The target is a bacterial YCII-related domain-containing protein.

Target sequence: MRVMVIVKATADSEAGLMPAPDLVAAMGRFNEDLAAAGLLLAGEGVQPSSKGVRIAFDGPARSLAQGPFFPSEDLLAGFWLWQVKDLDEAVAWARRCPNPMPGPSVIEIRPLYEEADFA

Starting nanobody, numbered sequentially along the chain: QVQLVQSGGGLVQAGGSLRLSCAASVRIPLDYLMGWYRQAPGKQRELVADIVGDGNTDYADSGKGRFTISRDNAKNTVYLQMNRLKPEDTAVYYCHALGSMFRSERAWGQGTQVTVSS

Every structure and every effect on binding described here comes from computation, not from measurement.

Round 1 makes the binder substitutions V52I and F102Y. Val52, in CDR2, touches target Ala25. Phe102, in CDR3, lies against target Val7, Met27, Glu44, Gly78, Trp80 and Pro100, with a backbone hydrogen bond to Glu44. Where does this variant land relative to the starting design?

Result: Far above it in the prediction, and both substitutions are kept. Ile52 also reaches target Val24, while Tyr102 retains the old contacts. A larger nonpolar surface against the helix may help, but neither substitution can be credited alone.

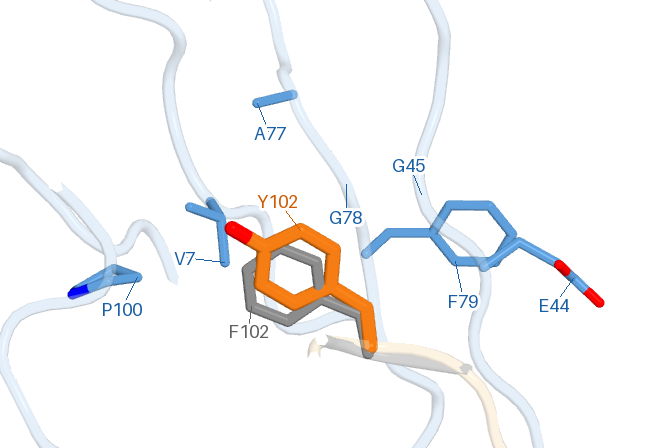
F102Y near target Val7, Glu44 and Gly78, with the old side chain gray, the new one orange and the target's residues blue. In every panel, a dashed line is a polar contact in that particular model; the discussion ignores those that don't recur across predictions.

Round 2 tries L33F and D50E. Binder Leu33, in CDR1, rests on target Arg29 and Glu32, and Asp50, in CDR2, forms a salt bridge with Arg29. How does the pair alter the interaction?

Result: The predicted interaction is greatly diminished, and the pair is dropped. The binder cannot be placed reliably. Both side chains grow, so crowding against the helix is one possibility.

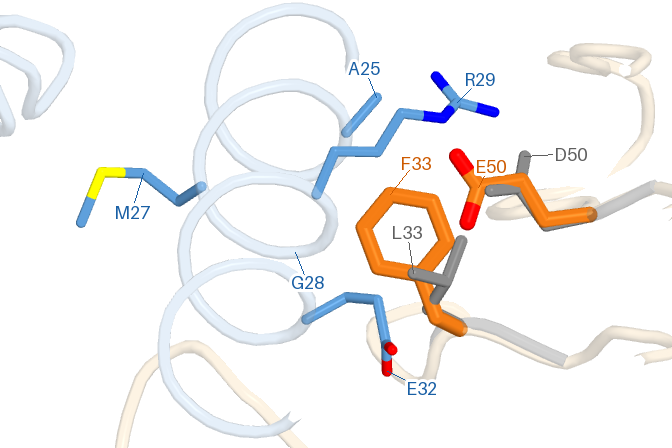
L33F and D50E laid onto the earlier pose, near target Arg29 and Glu32.

Round 3 brings N56Y and R103F. Binder Asn56, in CDR2, touches target Ala25 and hydrogen bonds to Arg29. The backbone of Arg103, in CDR3, bonds to target Asn31. Does the grip weaken or strengthen?

Result: It is predicted to weaken sharply, and neither is kept. The binder shifts, Tyr56 meets target Met18, and Phe103 only grazes the surface. Losing the hydrogen bonds at both positions, and one from binder Tyr37 to target Glu32, probably outweighs the new nonpolar contacts.

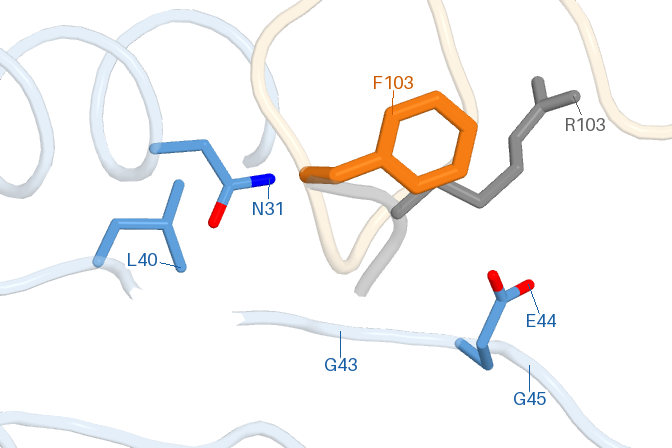
R103F near target Asn31, Leu40 and Gly43.

Round 4 pairs D50T with S100I. Binder Asp50 has its salt bridge to target Arg29, and Ser100, in CDR3, hydrogen bonds to the target backbone at Val24 and Gly28. Where does the variant stand against the best design so far?

Result: Far below it, as computed, with no dependable pose, so it is discarded. Threonine has no charge to offer the arginine, and isoleucine puts bulk where a hydroxyl met the helix. Either could be responsible.

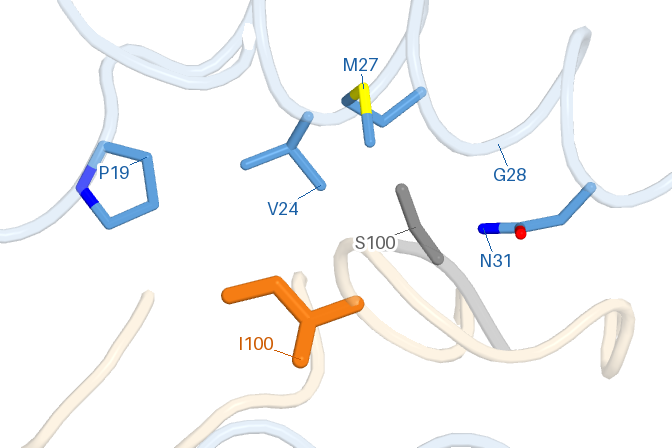
S100I near target Val24, Met27 and Gly28.

Round 5 introduces L98F and R103P. Binder Leu98, in CDR3, leans on target Asn31 and Glu32, and the backbone of Arg103 bonds to Asn31. What happens to the interaction?

Result: It is greatly diminished in the model, and the pair is set aside. No trustworthy pose emerges. Proline restricts the backbone and lacks an amide hydrogen, which may distort the loop, though the added ring at 98 could also interfere.

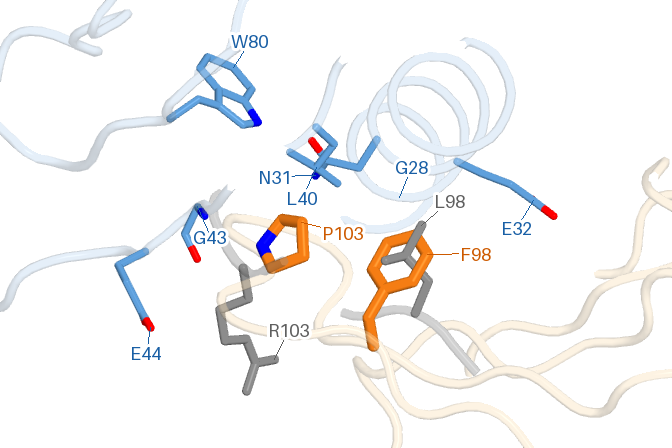
R103P and L98F near target Asn31, Glu32 and Leu40.

Round 6 tests H96Y and S100T in CDR3. Binder His96 just brushes target Glu32, while Ser100 bonds to the target backbone at Val24 and Gly28. Is the grip weaker or stronger?

Result: Weaker, by prediction, and the pair is dropped. Tyr96 finds no lasting partner, and Thr100 touches Val24 and Gly28 without the hydrogen bonds. Target Glu32 trades its contacts with binder Leu33 and Tyr37 for a salt bridge with binder Arg45. The branched threonine may fit poorly so near the helix.

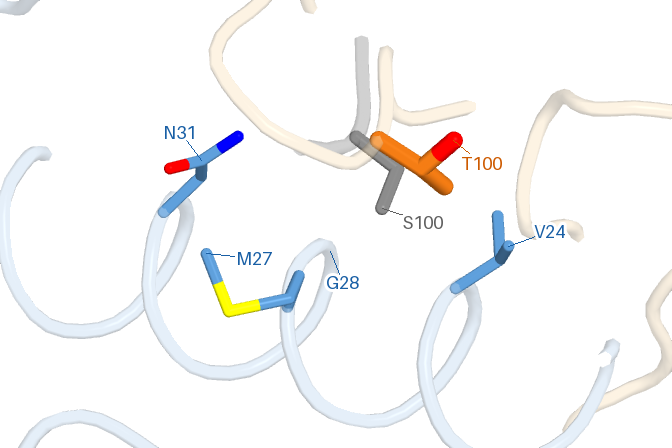
S100T near target Val24 and Gly28.

Round 7 makes L98K alone. Binder Leu98 sits against target Asn31 and Glu32. Where does this variant land relative to the best design so far?

Result: Far below it in the prediction, so lysine is not kept. The pose becomes uncertain, leaving no contacts to interpret. Despite the nearby glutamate, a positive charge may be costly to bury here.

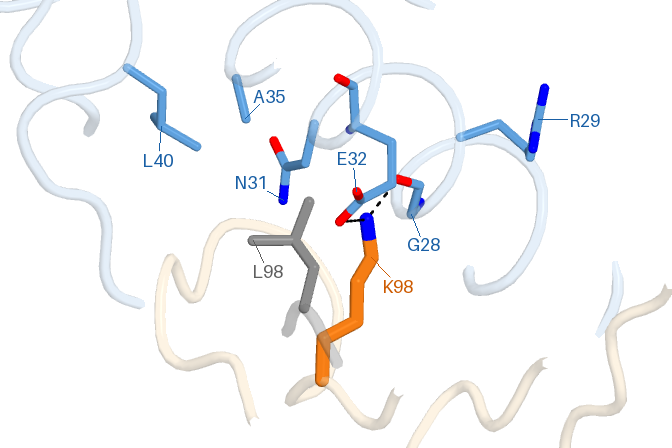
L98K near target Asn31 and Glu32.

Round 8 combines D58Q and L98Q. Binder Asp58, in CDR2, has only slight contact with target Arg29, and Leu98 sits against Asn31 and Glu32. How do these substitutions alter the interaction?

Result: The predicted interaction is enhanced, and both are carried forward. The binder shifts: Gln58 meets target Pro21, and Gln98 hydrogen bonds to the backbone of target Val24. Binder Leu33 leaves target Arg29 and Glu32 for Pro21, Val24 and Ala25, and binder Tyr37 loses its bond to Glu32. Leucine plausibly suits this nonpolar patch better, but the two glutamines' contributions cannot be separated.

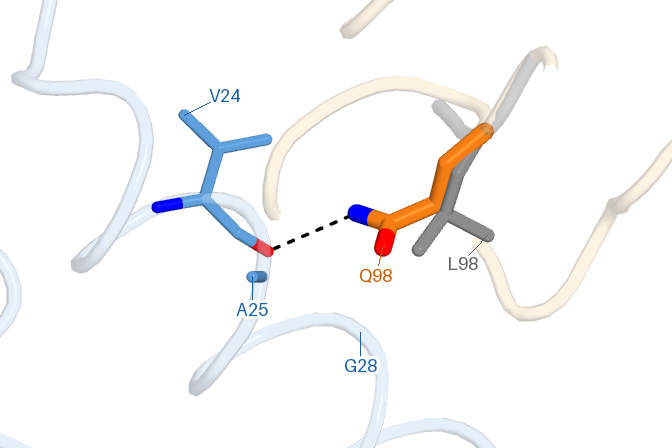
L98Q near target Val24, Ala25 and Gly28, with the old binder laid onto the new pose.

Round 9 makes Y102R alone. Binder Tyr102 now lies against target Val7, Gly43, Glu44, Gly45, Gly78 and Trp80, with a backbone hydrogen bond to Trp80. Does the substitution weaken or strengthen the grip?

Result: It weakens the modelled grip greatly, and tyrosine stays. Arg102 forms a salt bridge with Glu44 but gives up the other partners. The pose moves, and binder Met101 loses target Pro19 and Leu23. A charge pair apparently cannot replace a ring lying against these glycine-rich strands.

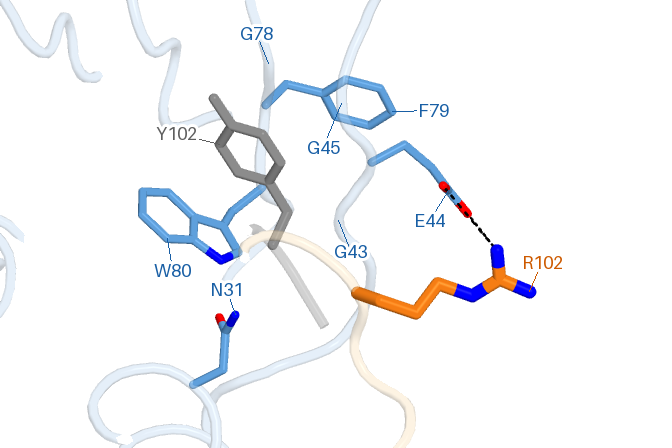
Y102R near target Glu44, Gly78 and Trp80.

Round 10 tries I52Y and Y102H. Binder Ile52 covers target Met18, Pro19, Pro21 and Val24, while Tyr102 occupies the site by target Val7 and Trp80. How does the variant compare with the best design so far?

Result: It is computed to fall far below, and is discarded. No credible pose is found. Tyrosine may be too bulky at 52, or histidine too small and polar at 102.

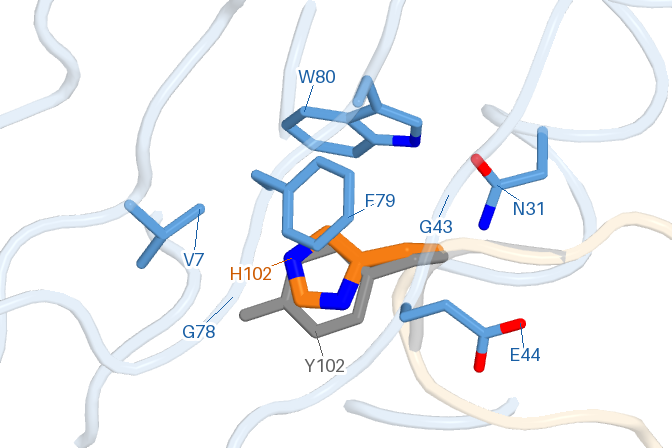
Y102H near target Val7, Glu44 and Trp80.

Round 11 brings D50I and R103Y. Binder Asp50 now only skims target Pro21. Arg103 has a backbone bond to target Asn31 and a salt bridge with Glu44. What becomes of the interaction?

Result: It is predicted to diminish greatly, and neither is kept. Ile50 settles against Pro21, and Tyr103 keeps the backbone bond and touches target Gly43. The missing salt bridge is a plausible cause, and binder Ser104 also loses contact with target Glu32.

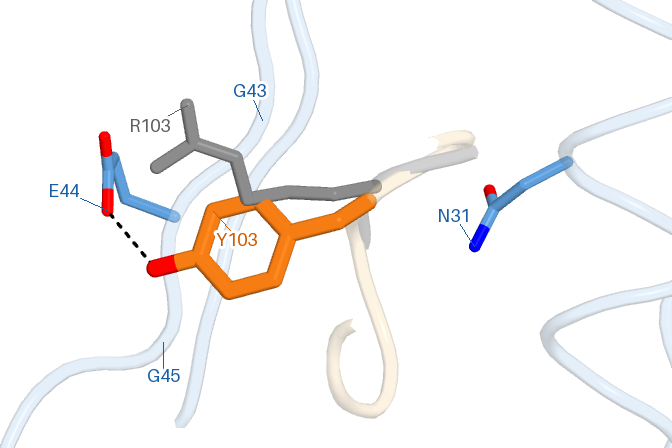
R103Y near target Asn31, Gly43 and Glu44.

Round 12 pairs L30Y with Y102T. Binder Leu30, in CDR1, grazes target Met18, and Tyr102 spans the strands from target Val7 to Trp80. Does the grip tighten or loosen?

Result: It loosens greatly in the prediction, and the pair is dropped. Tyr30 rests on Met18, and Thr102 hydrogen bonds to the target backbone at Glu44 and Phe79. However, it no longer reaches Val7, and binder Arg103 loses its bond to target Asn31. The new bonds probably cannot make up for the missing ring.

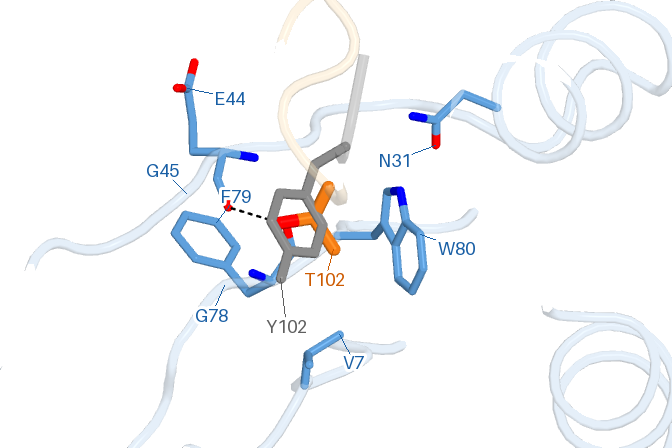
Y102T near target Glu44, Phe79 and Trp80.

Round 13 makes R106Y alone. Binder Arg106, in CDR3, lies against target Glu32 and forms a salt bridge with it. Where does the variant land relative to the best design so far?

Result: Below it, as modelled, so arginine stays. Tyr106 still touches Glu32 but cannot pair with its charge, and binder Ser104 loses contact with the same glutamate. This suggests that the positive charge is useful here.

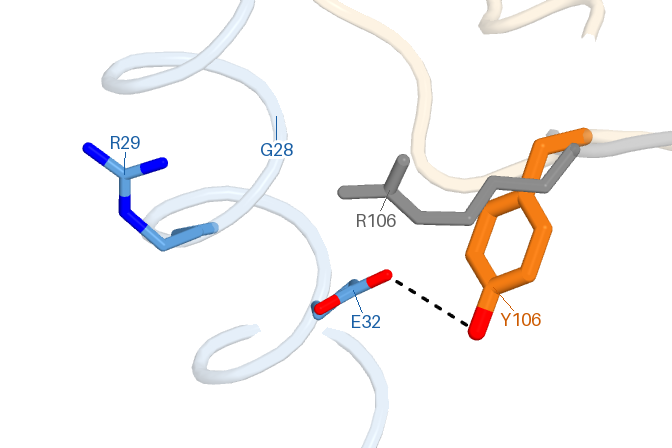
R106Y near target Arg29 and Glu32.

Round 14 tests N56D and Y102N. Binder Asn56 rests on target Pro21, and Tyr102 sits in its site by target Val7 and Trp80. How does the pair alter the interaction?

Result: The computed interaction is greatly diminished, and both are discarded. Asp56 still touches Pro21. Asn102 keeps the backbone bond to Trp80 but loses target Val7 and Gly45. A small amide likely underfills the site, and a charge beside proline may add to the cost.

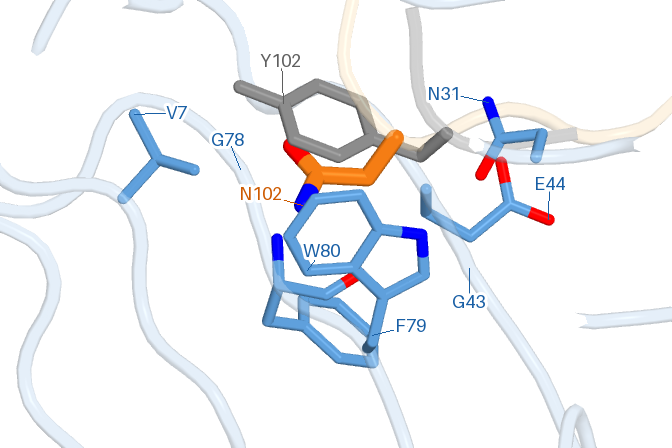
Y102N near target Val7, Gly78 and Trp80.

Round 15 introduces M101T and Y102Q. Binder Met101, in CDR3, nestles among target Pro19, Leu23, Val24, Met27 and Pro100, while Tyr102 lies against the strands. Is the grip weakened or strengthened?

Result: Greatly weakened, by prediction, and neither is kept. Gln102 retains most of the tyrosine's partners, but Thr101 loses Pro19, Leu23 and Pro100. Threonine seems too short for this hydrophobic pocket, and glutamine may replace the ring poorly even where it reaches.

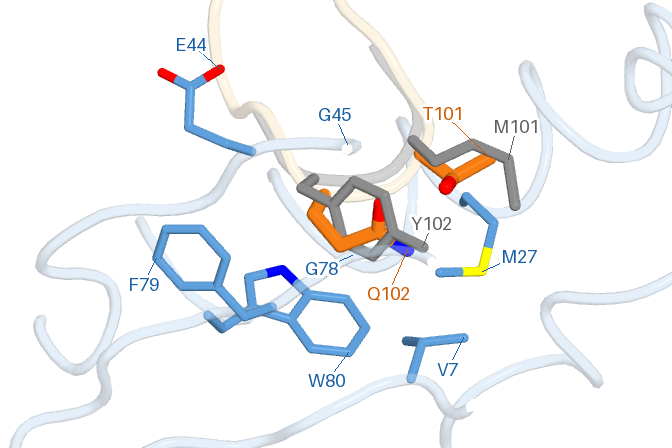
Y102Q and M101T near target Val7, Met27 and Trp80.

Round 16 combines L33N and Q98N. Binder Leu33 covers target Pro21, Val24 and Ala25, and Gln98 bonds to the backbone of Val24. Where does this variant stand against the best design so far?

Result: Far below it in the model, so it is set aside. Asn33 makes only faint contacts, and the shorter Asn98 bonds to the backbone of target Gly28 instead. Uncovering the nonpolar patch is a likely cost.

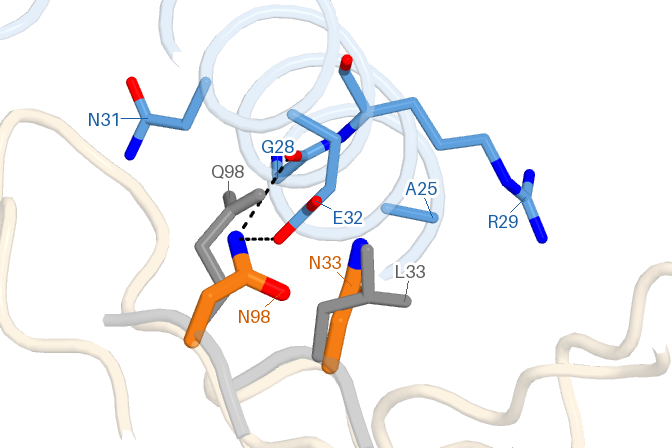
L33N and Q98N near target Ala25 and Gly28, with the old binder laid onto the new pose.

Round 17 tries D31E and I52R. Binder Asp31, in CDR1, brushes target Met18, and Ile52 covers Met18, Pro19, Pro21 and Val24. What do these substitutions do to the interaction?

Result: They are predicted to diminish it greatly, and are dropped. Glu31 stays peripheral. Arg52 hydrogen bonds to the backbone of Met18 and Pro19 but leaves Pro21 and Val24, which suggests that nonpolar cover is worth more here than those bonds.

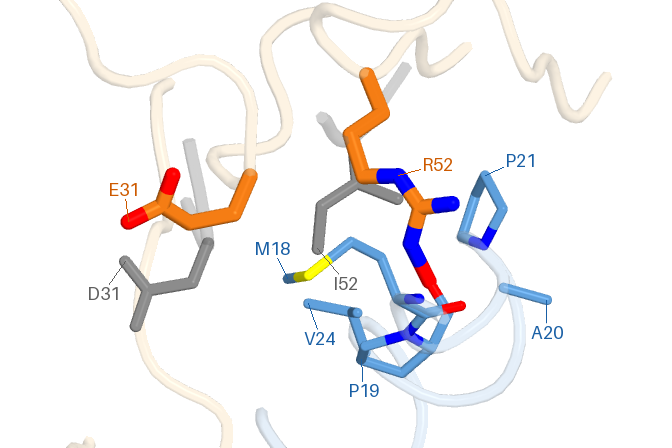
I52R and D31E near target Met18, Pro19 and Pro21.

Round 18 brings Q98R and Y102F. Binder Gln98 bonds to the backbone of target Val24, and Tyr102 lies by target Val7, Glu44 and Trp80. Does the grip weaken or strengthen?

Result: The predicted grip weakens, and neither is kept. Phe102 preserves the ring's contacts, while Arg98 exchanges Val24 for a backbone bond to target Gly28 and a salt bridge with Glu32. The lost Val24 bond or the missing hydroxyl may matter, but the contacts do not settle which.

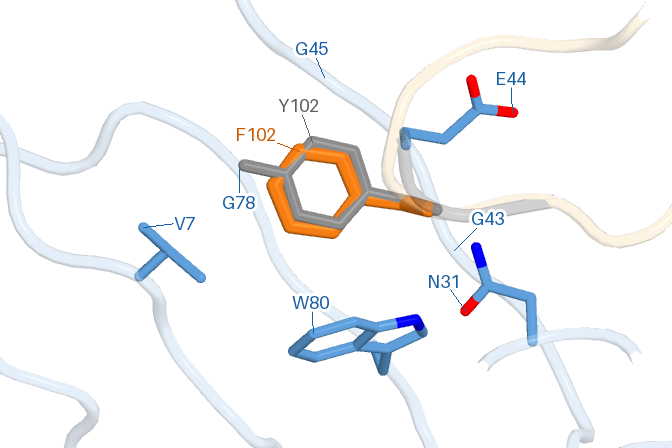
Y102F near target Val7, Glu44 and Trp80.

Round 19 makes S100G alone. In the current pose, binder Ser100 only grazes target Asn31 and Gly45. Where does the variant land relative to the best design so far?

Result: Above it in the prediction, and glycine is kept. Gly100 lightly brushes target Val24 and Asn31, and binder Arg106 lies less closely against target Glu32 while keeping its salt bridge. The contacts do not explain the gain. Glycine may relieve crowding or let the loop bend more easily.

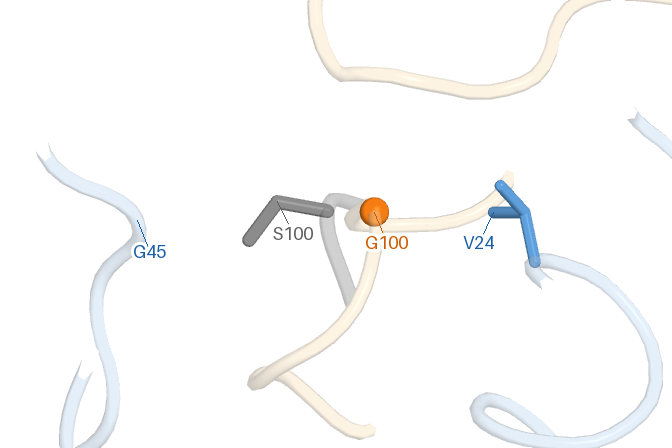
S100G near target Val24 and Gly45.

The best design overall carries V52I, D58Q, L98Q, S100G and F102Y. It is predicted to bind far better than the starting design, with a confidently modelled interface.

Final sequence: QVQLVQSGGGLVQAGGSLRLSCAASVRIPLDYLMGWYRQAPGKQRELVADIIGDGNTQYADSGKGRFTISRDNAKNTVYLQMNRLKPEDTAVYYCHAQGGMYRSERAWGQGTQVTVSS

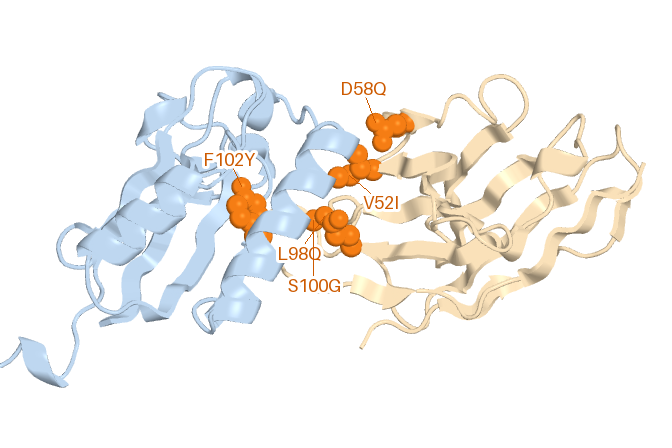
The final complex, with the target pale blue, the binder pale orange and the side chains that differ from the start shown as orange spheres.

For this target, the predictions favor a CDR3 that places a large aromatic ring at 102 against the strands bearing target Val7, Gly78 and Trp80, and a long hydrophobic Met101 in the pocket by target Leu23 and Met27. They favor glycine at binder position 100 and a neutral Gln98 that reaches the backbone of target Val24. Binder Leu33 and Ile52 supply aliphatic cover around target Pro21 and Val24, with Asn56 and Gln58 alongside. Binder Arg103 and Arg106 supply positive charge for target Glu44 and Glu32.

The predictions disfavor small or charged residues at binder position 102, positive charge at 98, branched side chains at 100, polar replacements at 33 and 52, and removing either arginine. Single substitutions support the preferences at 98, 100, 102 and 106, while the rest depend on paired changes and are less certain. Throughout, the predictions seldom favor a new hydrogen bond or salt bridge gained at the expense of well-fitted nonpolar contact.